# Mutations in a minibinder against an archaeal DUF4258 domain-containing protein

The target is a DUF4258 domain-containing protein from Archaea, and the sequence used may represent only one domain of it. The site combines a face of β-strands, bearing hydrophobic and charged side chains, with a neighboring polar helix.

Target sequence: MKIIFTEHAEKQIRERKIEKRLIEETIKYADKTRKAGKNKYYVCKKVNGFSIEVVYIRENYIKVITVYPV

The binder is a 93-residue helical minibinder that meets this site with its first two helices.

Starting design: HEEEEDEEDEYLLHIIETYEYYAGYTARQIKSNGSINKKELARRIRSYINDLEYLAKAIKKRPGKRSKEFRREIKEAIDEFKELLREVERLSQ

The two are predicted to dock like this:
């Protein structure tokens, strides 16, 4: 499955020094998932006492919209 | 006709909708009046505002078909987050 990032998400990743691998793991193995509309997902995962939330759109690929520590 | 430009507008709509969701969620967290870490919540709100201000400037530099509409929606979201931030800071004494 192909995962790509918006320019907005890339800026967030760079500024917050979040590894893209962690984002991919959060999408694949989310602890909590919330669906908004048809193909938009809010996912959260706790890793090593650290949590992130990823928001993405799923079509033929996944496009990451935002990434935030929570 | 202009598929590339319409695709960028589509993702801008998704970004704006995401921050509108964050505003609603944040308002609910404030109203819950539970054991929420208000310093952490304030920090998150400031981060949202900063990201939205940056996005509005980027749109202004490279305007598209709906740039005025998007900038107005972003400003409304920023104003809402500023109100939420004032509320959180008032509660954090």
């Amino acid at each position: 499955m192909k995962i790509i990032f918006t320019e907005h998400a890339e800026k967030q990743i760079r500024e917050r020094k979040i590894e893209k691998r962690l984002i991919e793991e959060t999408i694949k193995y989310a602890d909590k998932t919330r669906k908004a509309g048809k193909n938009k997902y809010y996912v959260c995962k706790k890793v090593n006492g650290f949590s992130i939330e990823v928001v993405y759109i799923r079509e033929n690929y996944i496009k990451v919209i935002t990434v935030y520590p929570v | 006709h202009e598929e590339e430009e319409d695709e960028e507008d589509e993702y801008l709509l998704h970004i704006i909708e995401t921050y509108e969701y964050y505003a609603g969620y944040t308002a609910r967290q404030i109203k819950s009046n539970g054991s929420i870490n208000k310093k952490e919540l304030a920090r998150r709100i400031r981060s949202y505002i900063n990201d939205l201000e940056y996005l509005a400037k980027a749109i202004k530099k490279r305007p598209g078909k709906r740039s005025k509409e998007f900038r107005r929606e972003i400003k409304e979201a920023i104003d809402e987050f500023k109100e939420l931030l004032r509320e959180v800071e008032r509660l954090s004494q």

All structures and binding effects here are model predictions, and experiments might show otherwise. Each step is compared with the working design, the best one up to that point. Mutations always refer to the binder.

## Step 1. I15H

With I15H, predicted affinity falls sharply, and the mutation is dropped. Binder I15, in helix 1, rests against target H8 and I65. The variant cannot be placed reliably on the target, which suggests that a polar ring is a poor substitute for the branched hydrocarbon here.

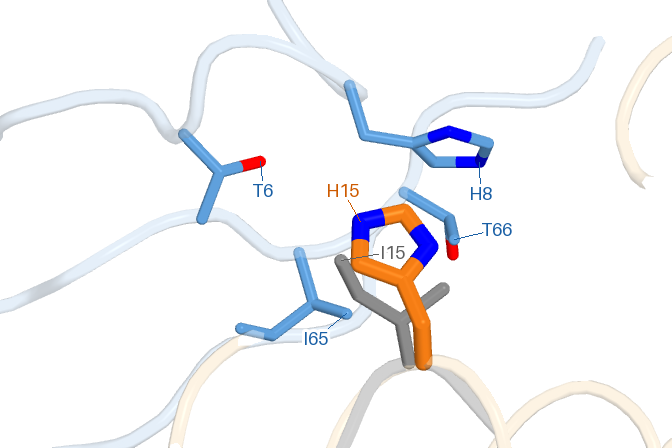
I15H overlaid on the earlier pose, with the old side chain in gray, the new one in orange and target T6, H8, I65 and T66 in blue. Here and below, any dashes link polar atoms that lie close in one sampled model; a bond that most other predictions lack is treated as absent in the text.

## Step 2. E10D/R44H/D51N

E10D/R44H/D51N comes out behind in the prediction and is not kept. In the working design, binder E10 lies near the like-charged target E59, and binder R44 grazes target V70. Binder D51, in helix 2, forms a salt bridge with target R16 and hydrogen bonds with target Q12 and Y68. Losing its charge is a plausible cause, but the variant's binding mode is uncertain and the mutations cannot be separated.

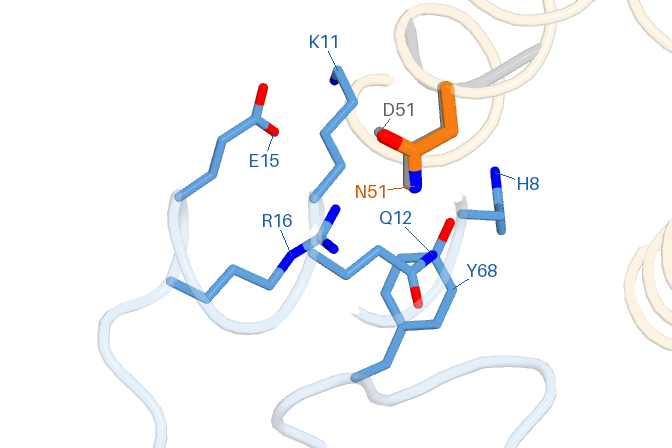
D51N overlaid on the earlier pose, near target Q12, R16 and Y68.

## Step 3. L55R

The predicted effect of L55R is strongly negative, so leucine stays. Binder L55, in helix 2, makes only marginal contact with target H8, and the variant yields no dependable complex. That contact hardly explains the loss, although a long, charged side chain may disturb the binder's own packing.

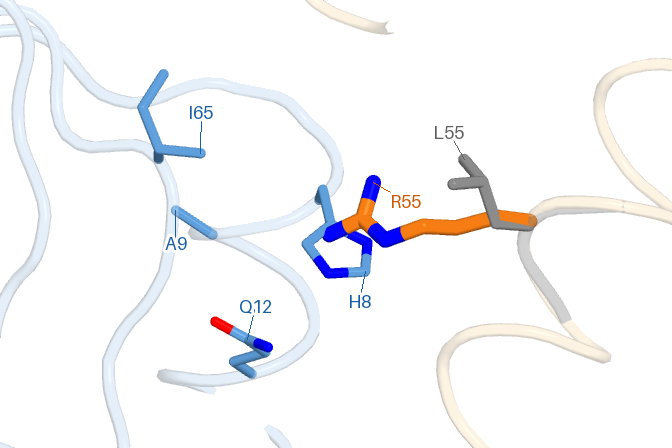
L55R overlaid on the earlier pose, near target H8, A9, Q12 and I65.

## Step 4. S47L

S47L raises predicted affinity substantially and enters the working design. The helix 2 serine donates or accepts a hydrogen bond at target R16, whereas leucine lies against target Y68. Binder D51 also gains contact with that ring, and binder L55 settles against target H8. Nonpolar cover for the target tyrosine appears to be worth more than the lost hydrogen bond.

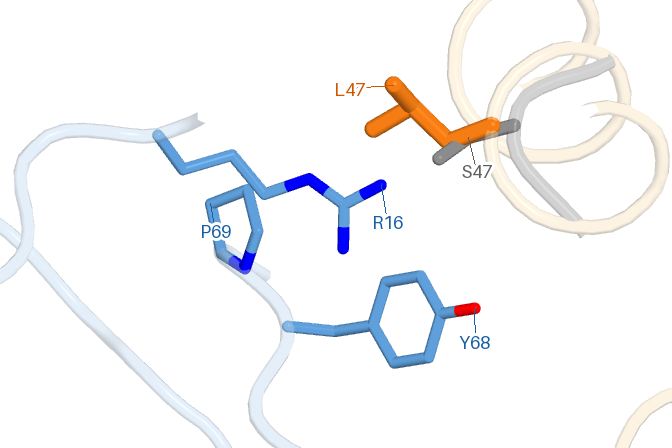
S47L with target R16, Y68 and P69.

## Step 5. D51N

D51N alone is computed to be highly unfavorable and is discarded. Binder D51 now pairs with both K11 and R16 of the target and still hydrogen-bonds to target Q12 and Y68. Asparagine has nearly the same shape, yet the variant has no reliable pose. The negative charge therefore seems important, despite the nearby target E15.

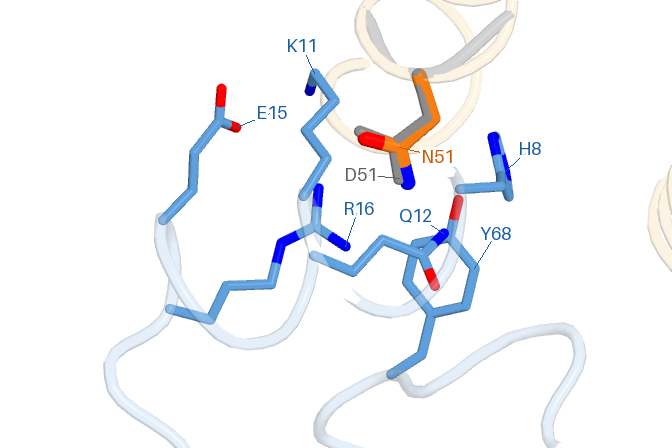
D51N overlaid on the earlier pose, near target K11, Q12, E15, R16 and Y68.

## Step 6. Y11A/Y48F/D51E

Y11A/Y48F/D51E falls far behind in the prediction and is set aside. Binder Y11 lies against target I57 and K63 and hydrogen-bonds to target E59 and Y61, contacts beyond an alanine's reach. Phenylalanine preserves the ring that binder Y48 presents to target Y68, while glutamate keeps the charge at position 51 but may overshoot its partners. With the complex poorly defined, no single mutation can be blamed.

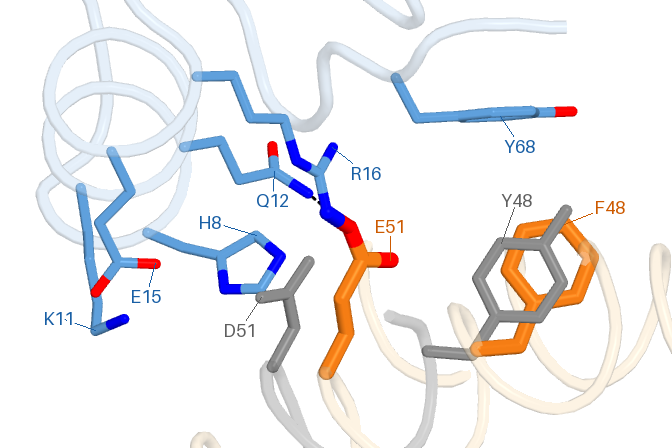
D51E and Y48F with target K11, Q12, R16 and Y68.

## Step 7. Y22R/Y54H

Predicted affinity falls with Y22R/Y54H, and neither mutation is retained. In helix 1, arginine converts the hydrogen bond between binder Y22 and target E53 into a salt bridge and touches target Y68 and V70. Binder H54, like the tyrosine before it, rests on target K11. Binder Y11 and T18 lose hydrogen bonds to target Y61 and K40, respectively, which may outweigh the new charge pairing.

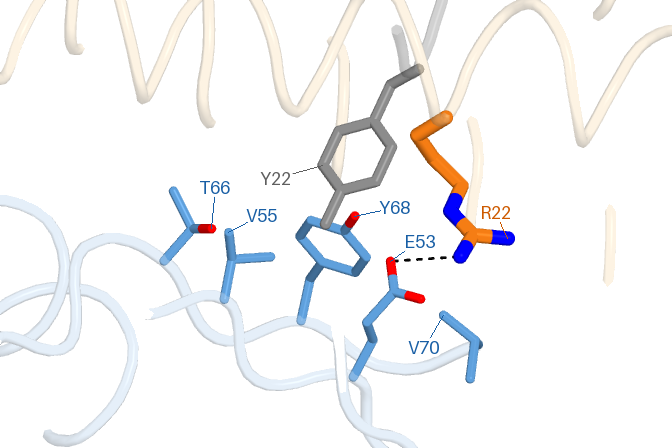
Y22R with target E53, V55, T66, Y68 and V70.

## Step 8. H14Q

H14Q is computed to be unfavorable, so histidine remains. Glutamine keeps this helix 1 position's backbone hydrogen bond to target K40 and its contact with target I57, and adds a side-chain hydrogen bond to the lysine. However, binder T18 loses contact with target V55, and binder Y19 with target T66. The local gain may come at the expense of packing further along the helix.

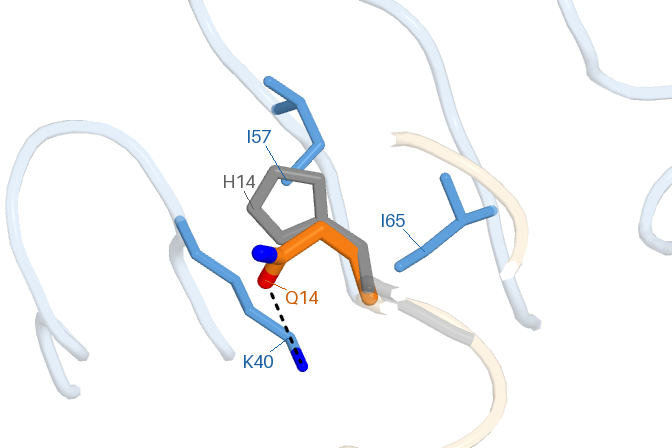
H14Q with target K40, I57 and I65.

## Step 9. Y11D/Y21W

Y11D/Y21W comes out far ahead in the prediction, and both mutations are carried forward. Binder D11 gives up the tyrosine's contacts with target I57, E59 and Y61, instead forming a salt bridge with target K63 and touching target T6. Binder W21 lies on target A36 and Y42, where the tyrosine lay on R34 and Y42. Binder T18 also reaches target I65, and binder Y22 reaches target V55 and T66. Helix 1 appears to sit better on the strands, though either mutation could be responsible.

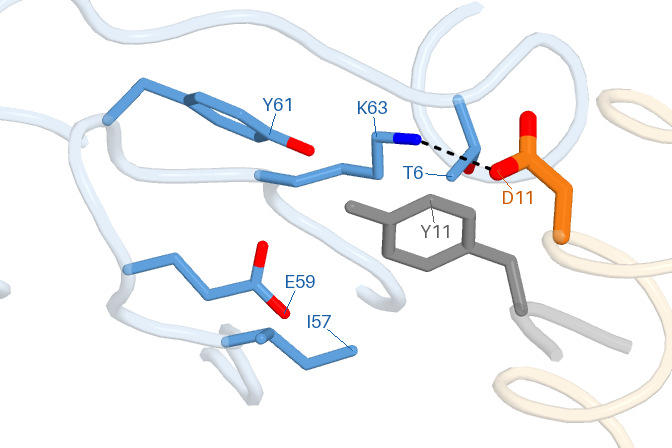
Y11D with target T6, I57, E59, Y61 and K63.

## Step 10. I15M/Y22D

I15M/Y22D lowers predicted affinity steeply and is rejected. Binder Y22 now spans target Y42, V55, T66 and Y68, a largely uncharged surface that a short carboxylate would probably cover poorly. Methionine also replaces the compact binder I15 against target H8 and I65. The variant finds no convincing placement, and the share of each mutation is unknown.

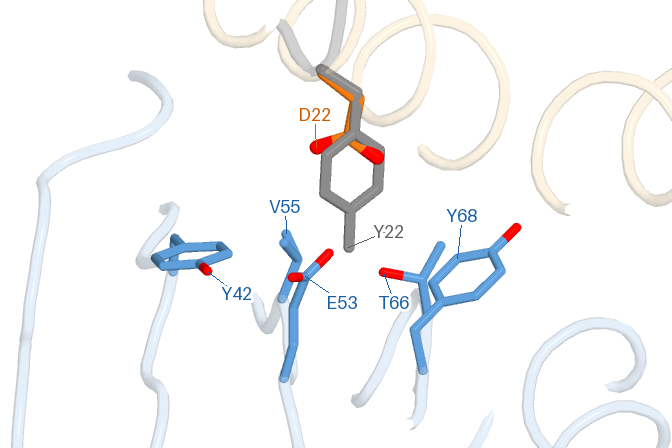
Y22D overlaid on the earlier pose, near target Y42, E53, V55, T66 and Y68.

## Step 11. Y25F/R43K

Y25F/R43K leaves predicted affinity essentially unchanged and is not adopted. Binder F25, in helix 1, stays against target R34 but loses the tyrosine's hydrogen bonds to target K32 and R34 and its contact with target Y42. Binder K43 gives up a glancing contact with target P69 and V70. These interactions may matter little, or be offset as binder R44 engages target Y68 and the P69 backbone.

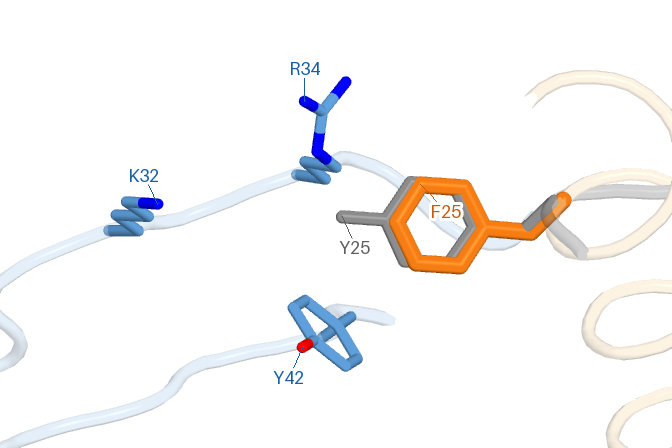
Y25F with target K32, R34 and Y42.

## Step 12. H1S/H14Q/V88A

Predicted affinity rises with H1S/H14Q/V88A, which becomes the working design. Binder positions 1, at the N-terminus, and 88, in helix 3, have no persistent target contact before or after. Binder Q14 again adds a hydrogen bond to target K40, this time without the packing losses of step 8. The changed surroundings may suit glutamine better, but indirect effects of the other two mutations cannot be excluded.

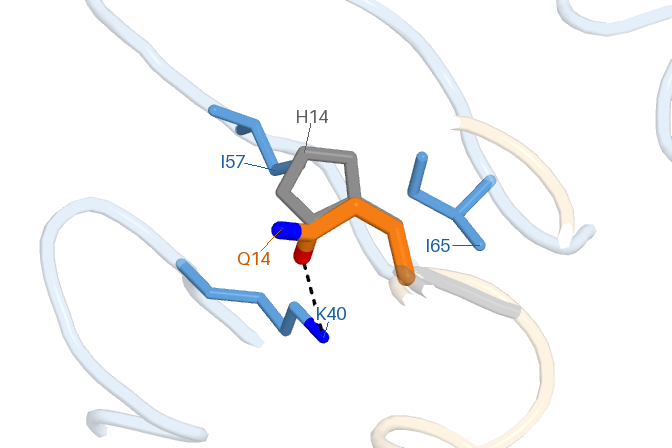
H14Q with target K40, I57 and I65.

## Step 13. G24A/E40K

The predicted effect of G24A/E40K is neutral, and the working design stands. Neither binder position 24, in helix 1, nor 40, in helix 2, holds a steady contact with the target in either form. Binder R44 gains a hydrogen bond to the target P69 backbone, with no evident benefit.

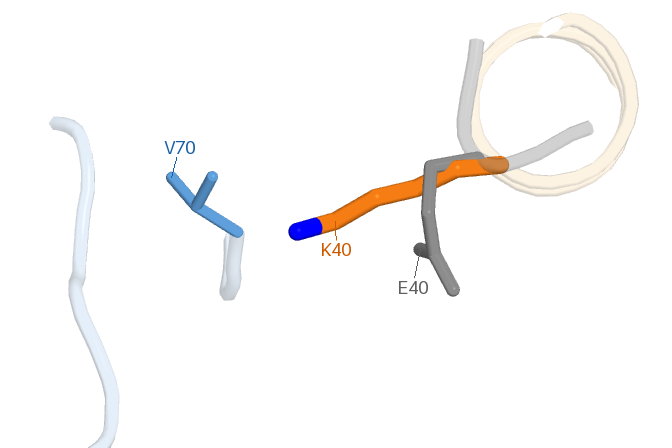
E40K with target V70.

## Step 14. T18I

T18I comes out behind in the prediction, so threonine is kept. Binder T18 sits on target V55 and I65 while hydrogen-bonding to target K40. Isoleucine preserves the packing but can only lean against the lysine, and binder Q14 loses its backbone hydrogen bond to the same residue. The hydroxyl seems useful where the hydrophobic strand surface meets a charged group.

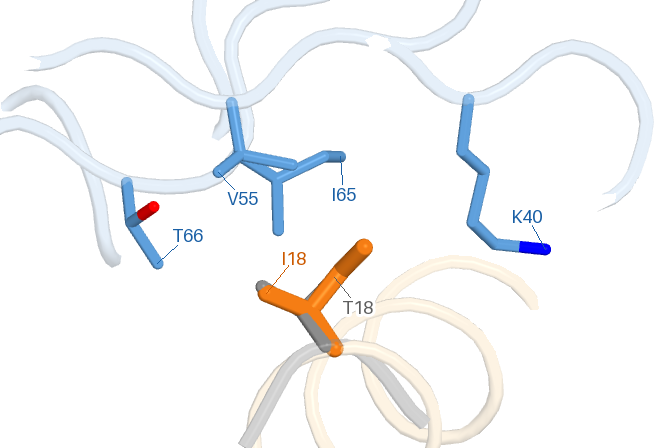
T18I with target K40, V55, I65 and T66.

## Step 15. D11E/E17K/D51S

D11E/E17K/D51S is computed to be strongly unfavorable and goes no further. Binder E11 maintains the salt bridge with target K63. Binder K17, in contrast, loses the glutamate's salt bridge with target K40 and brings a like charge near it. Binder S51 retains only the hydrogen bond to target Y68, giving up target Q12 and R16. The lost charge pairs are the likeliest causes, in unknown proportion.

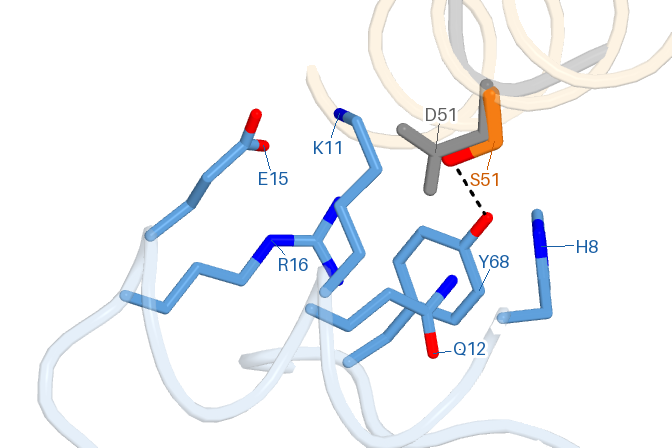
D51S with target K11, Q12, R16 and Y68.

## Step 16. T18I/Y25R

T18I/Y25R comes out about level in the prediction and is not taken up. Binder I18 again lacks the hydrogen bond to target K40. Binder R25 trades the tyrosine's packing on target R34 and Y42 for a salt bridge with target E53, and binder E7 and D51 pair with target K63 and K11, respectively. Since T18I alone lowers predicted affinity, Y25R appears to compensate, perhaps through these charge pairs.

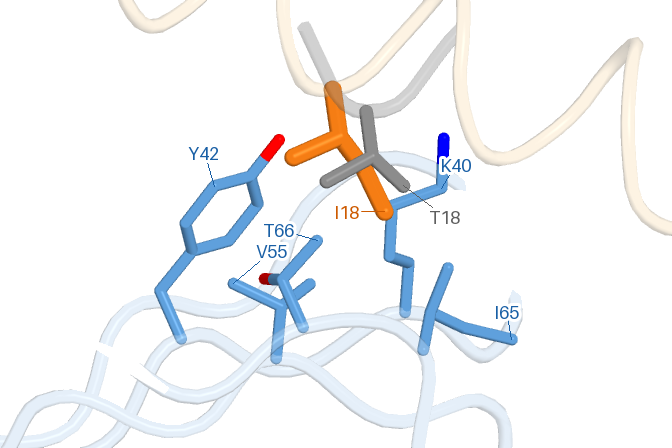
T18I with target K40, Y42, V55, I65 and T66.

## Step 17. T18E/Y22G/Y54Q

With T18E/Y22G/Y54Q, predicted affinity drops markedly, and all three are discarded. Glutamate puts a charge where binder T18 meets target V55 and I65, glycine removes the broad contact of binder Y22 with the strands, and glutamine replaces the ring lying on target K11. Any of these could contribute, as no trustworthy pose emerges.

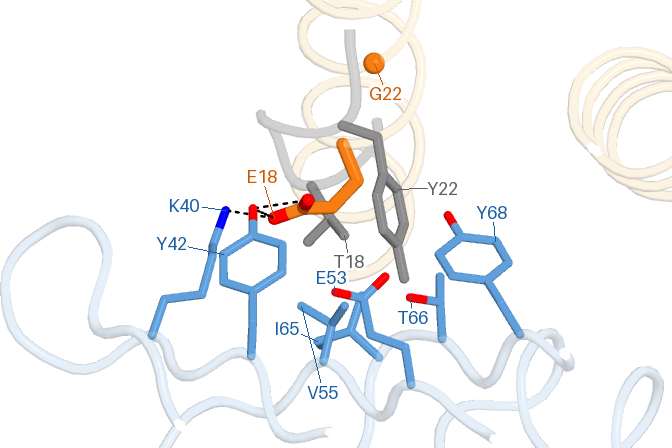
T18E and Y22G overlaid on the earlier pose, near target K40, Y42, V55, I65 and Y68.

## Step 18. D11Y/Y54W

The predicted effect of D11Y/Y54W is negative, and the pair is dropped. Binder Y11 regains target I57 and Y61 but forfeits the salt bridge with target K63. Binder W54 extends from target K11 to E7 and H8. Meanwhile binder T18, W21 and Y22 lose contact with target I65, A36 and V55, respectively. This partial reversal of step 9 suggests that aspartate helps seat helix 1, although the tryptophan at 54 clouds the comparison.

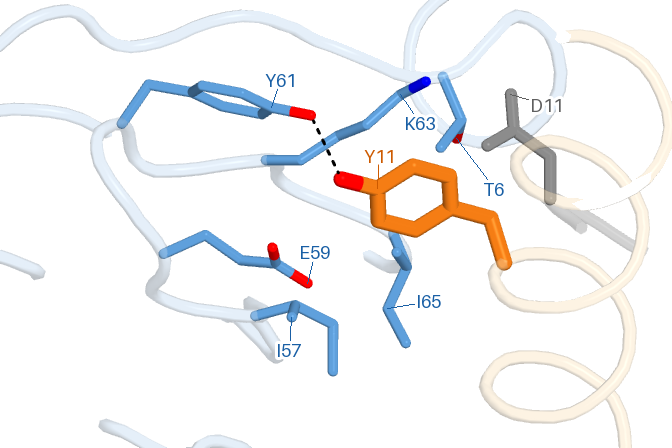
D11Y with target T6, I57, Y61 and K63.

## Step 19. D11E/Y19W/D51W

D11E/Y19W/D51W ranks far behind in the prediction and is not kept. Binder Y19, in helix 1, hydrogen-bonds to target H8, Q12 and Y68, and tryptophan lacks its hydroxyl. A second tryptophan replaces the charged binder D51 beside target R16. The variant's placement is unresolved, but because E11 keeps its salt bridge in step 15, the bulky substitutions are the more likely causes.

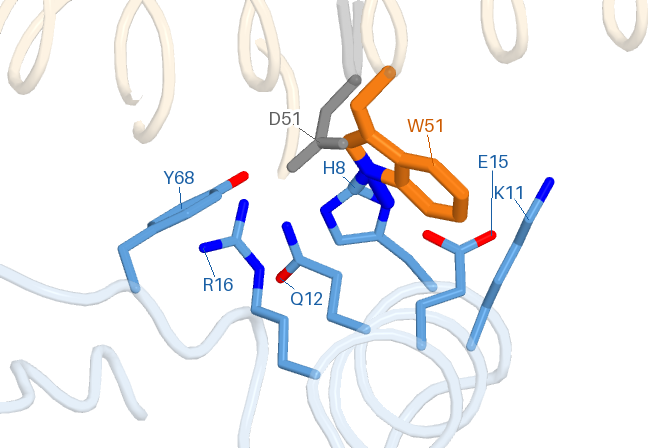
D51W overlaid on the earlier pose, near target K11, Q12, R16 and Y68.

## Final design and interface preferences

The best design overall is that of step 12, carrying H1S/Y11D/H14Q/Y21W/S47L/V88A. It comes out far ahead of the start in the prediction, with a confidently modelled interface.

Final design: SEEEEDEEDEDLLQIIETYEWYAGYTARQIKSNGSINKKELARRIRLYINDLEYLAKAIKKRPGKRSKEFRREIKEAIDEFKELLREAERLSQ

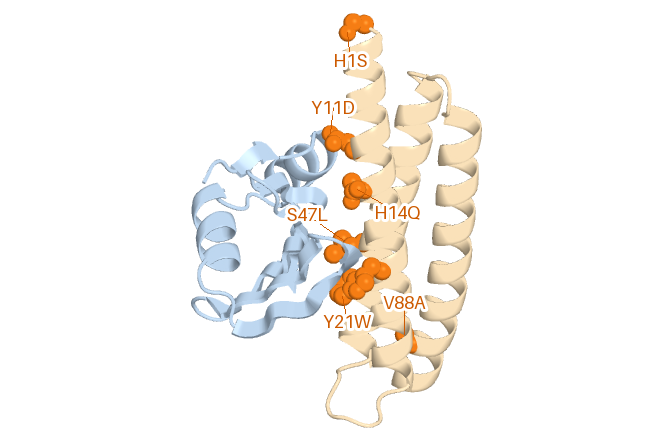
The final complex, with the target in pale blue, the binder in pale orange and side chains that differ from the start as orange spheres.

On helix 1, the predictions favor isoleucine at 15 against target H8 and I65, and threonine at 18 to combine packing with a hydrogen bond to target K40. Aromatic residues at binder 19, 21 and 22 cover the strands around target Y42, V55 and Y68, while binder D11 and E17 complement target K63 and K40. Support for these aromatic and acidic residues comes from combined mutations, and the value of binder Q14 depends on context.

On helix 2, the clearest predicted preferences are leucine at 47 against target Y68 and aspartate at 51 beside target Q12 and R16. Every variant that replaces this aspartate falls behind in the prediction. The models also disfavor histidine at binder 15, arginine at 55 and, in the combinations tried, loss of the ring at 22, whereas position 25 appears tolerant. Overall, they favor close nonpolar packing on the strands, bordered by acidic side chains that meet the target's lysines and R16.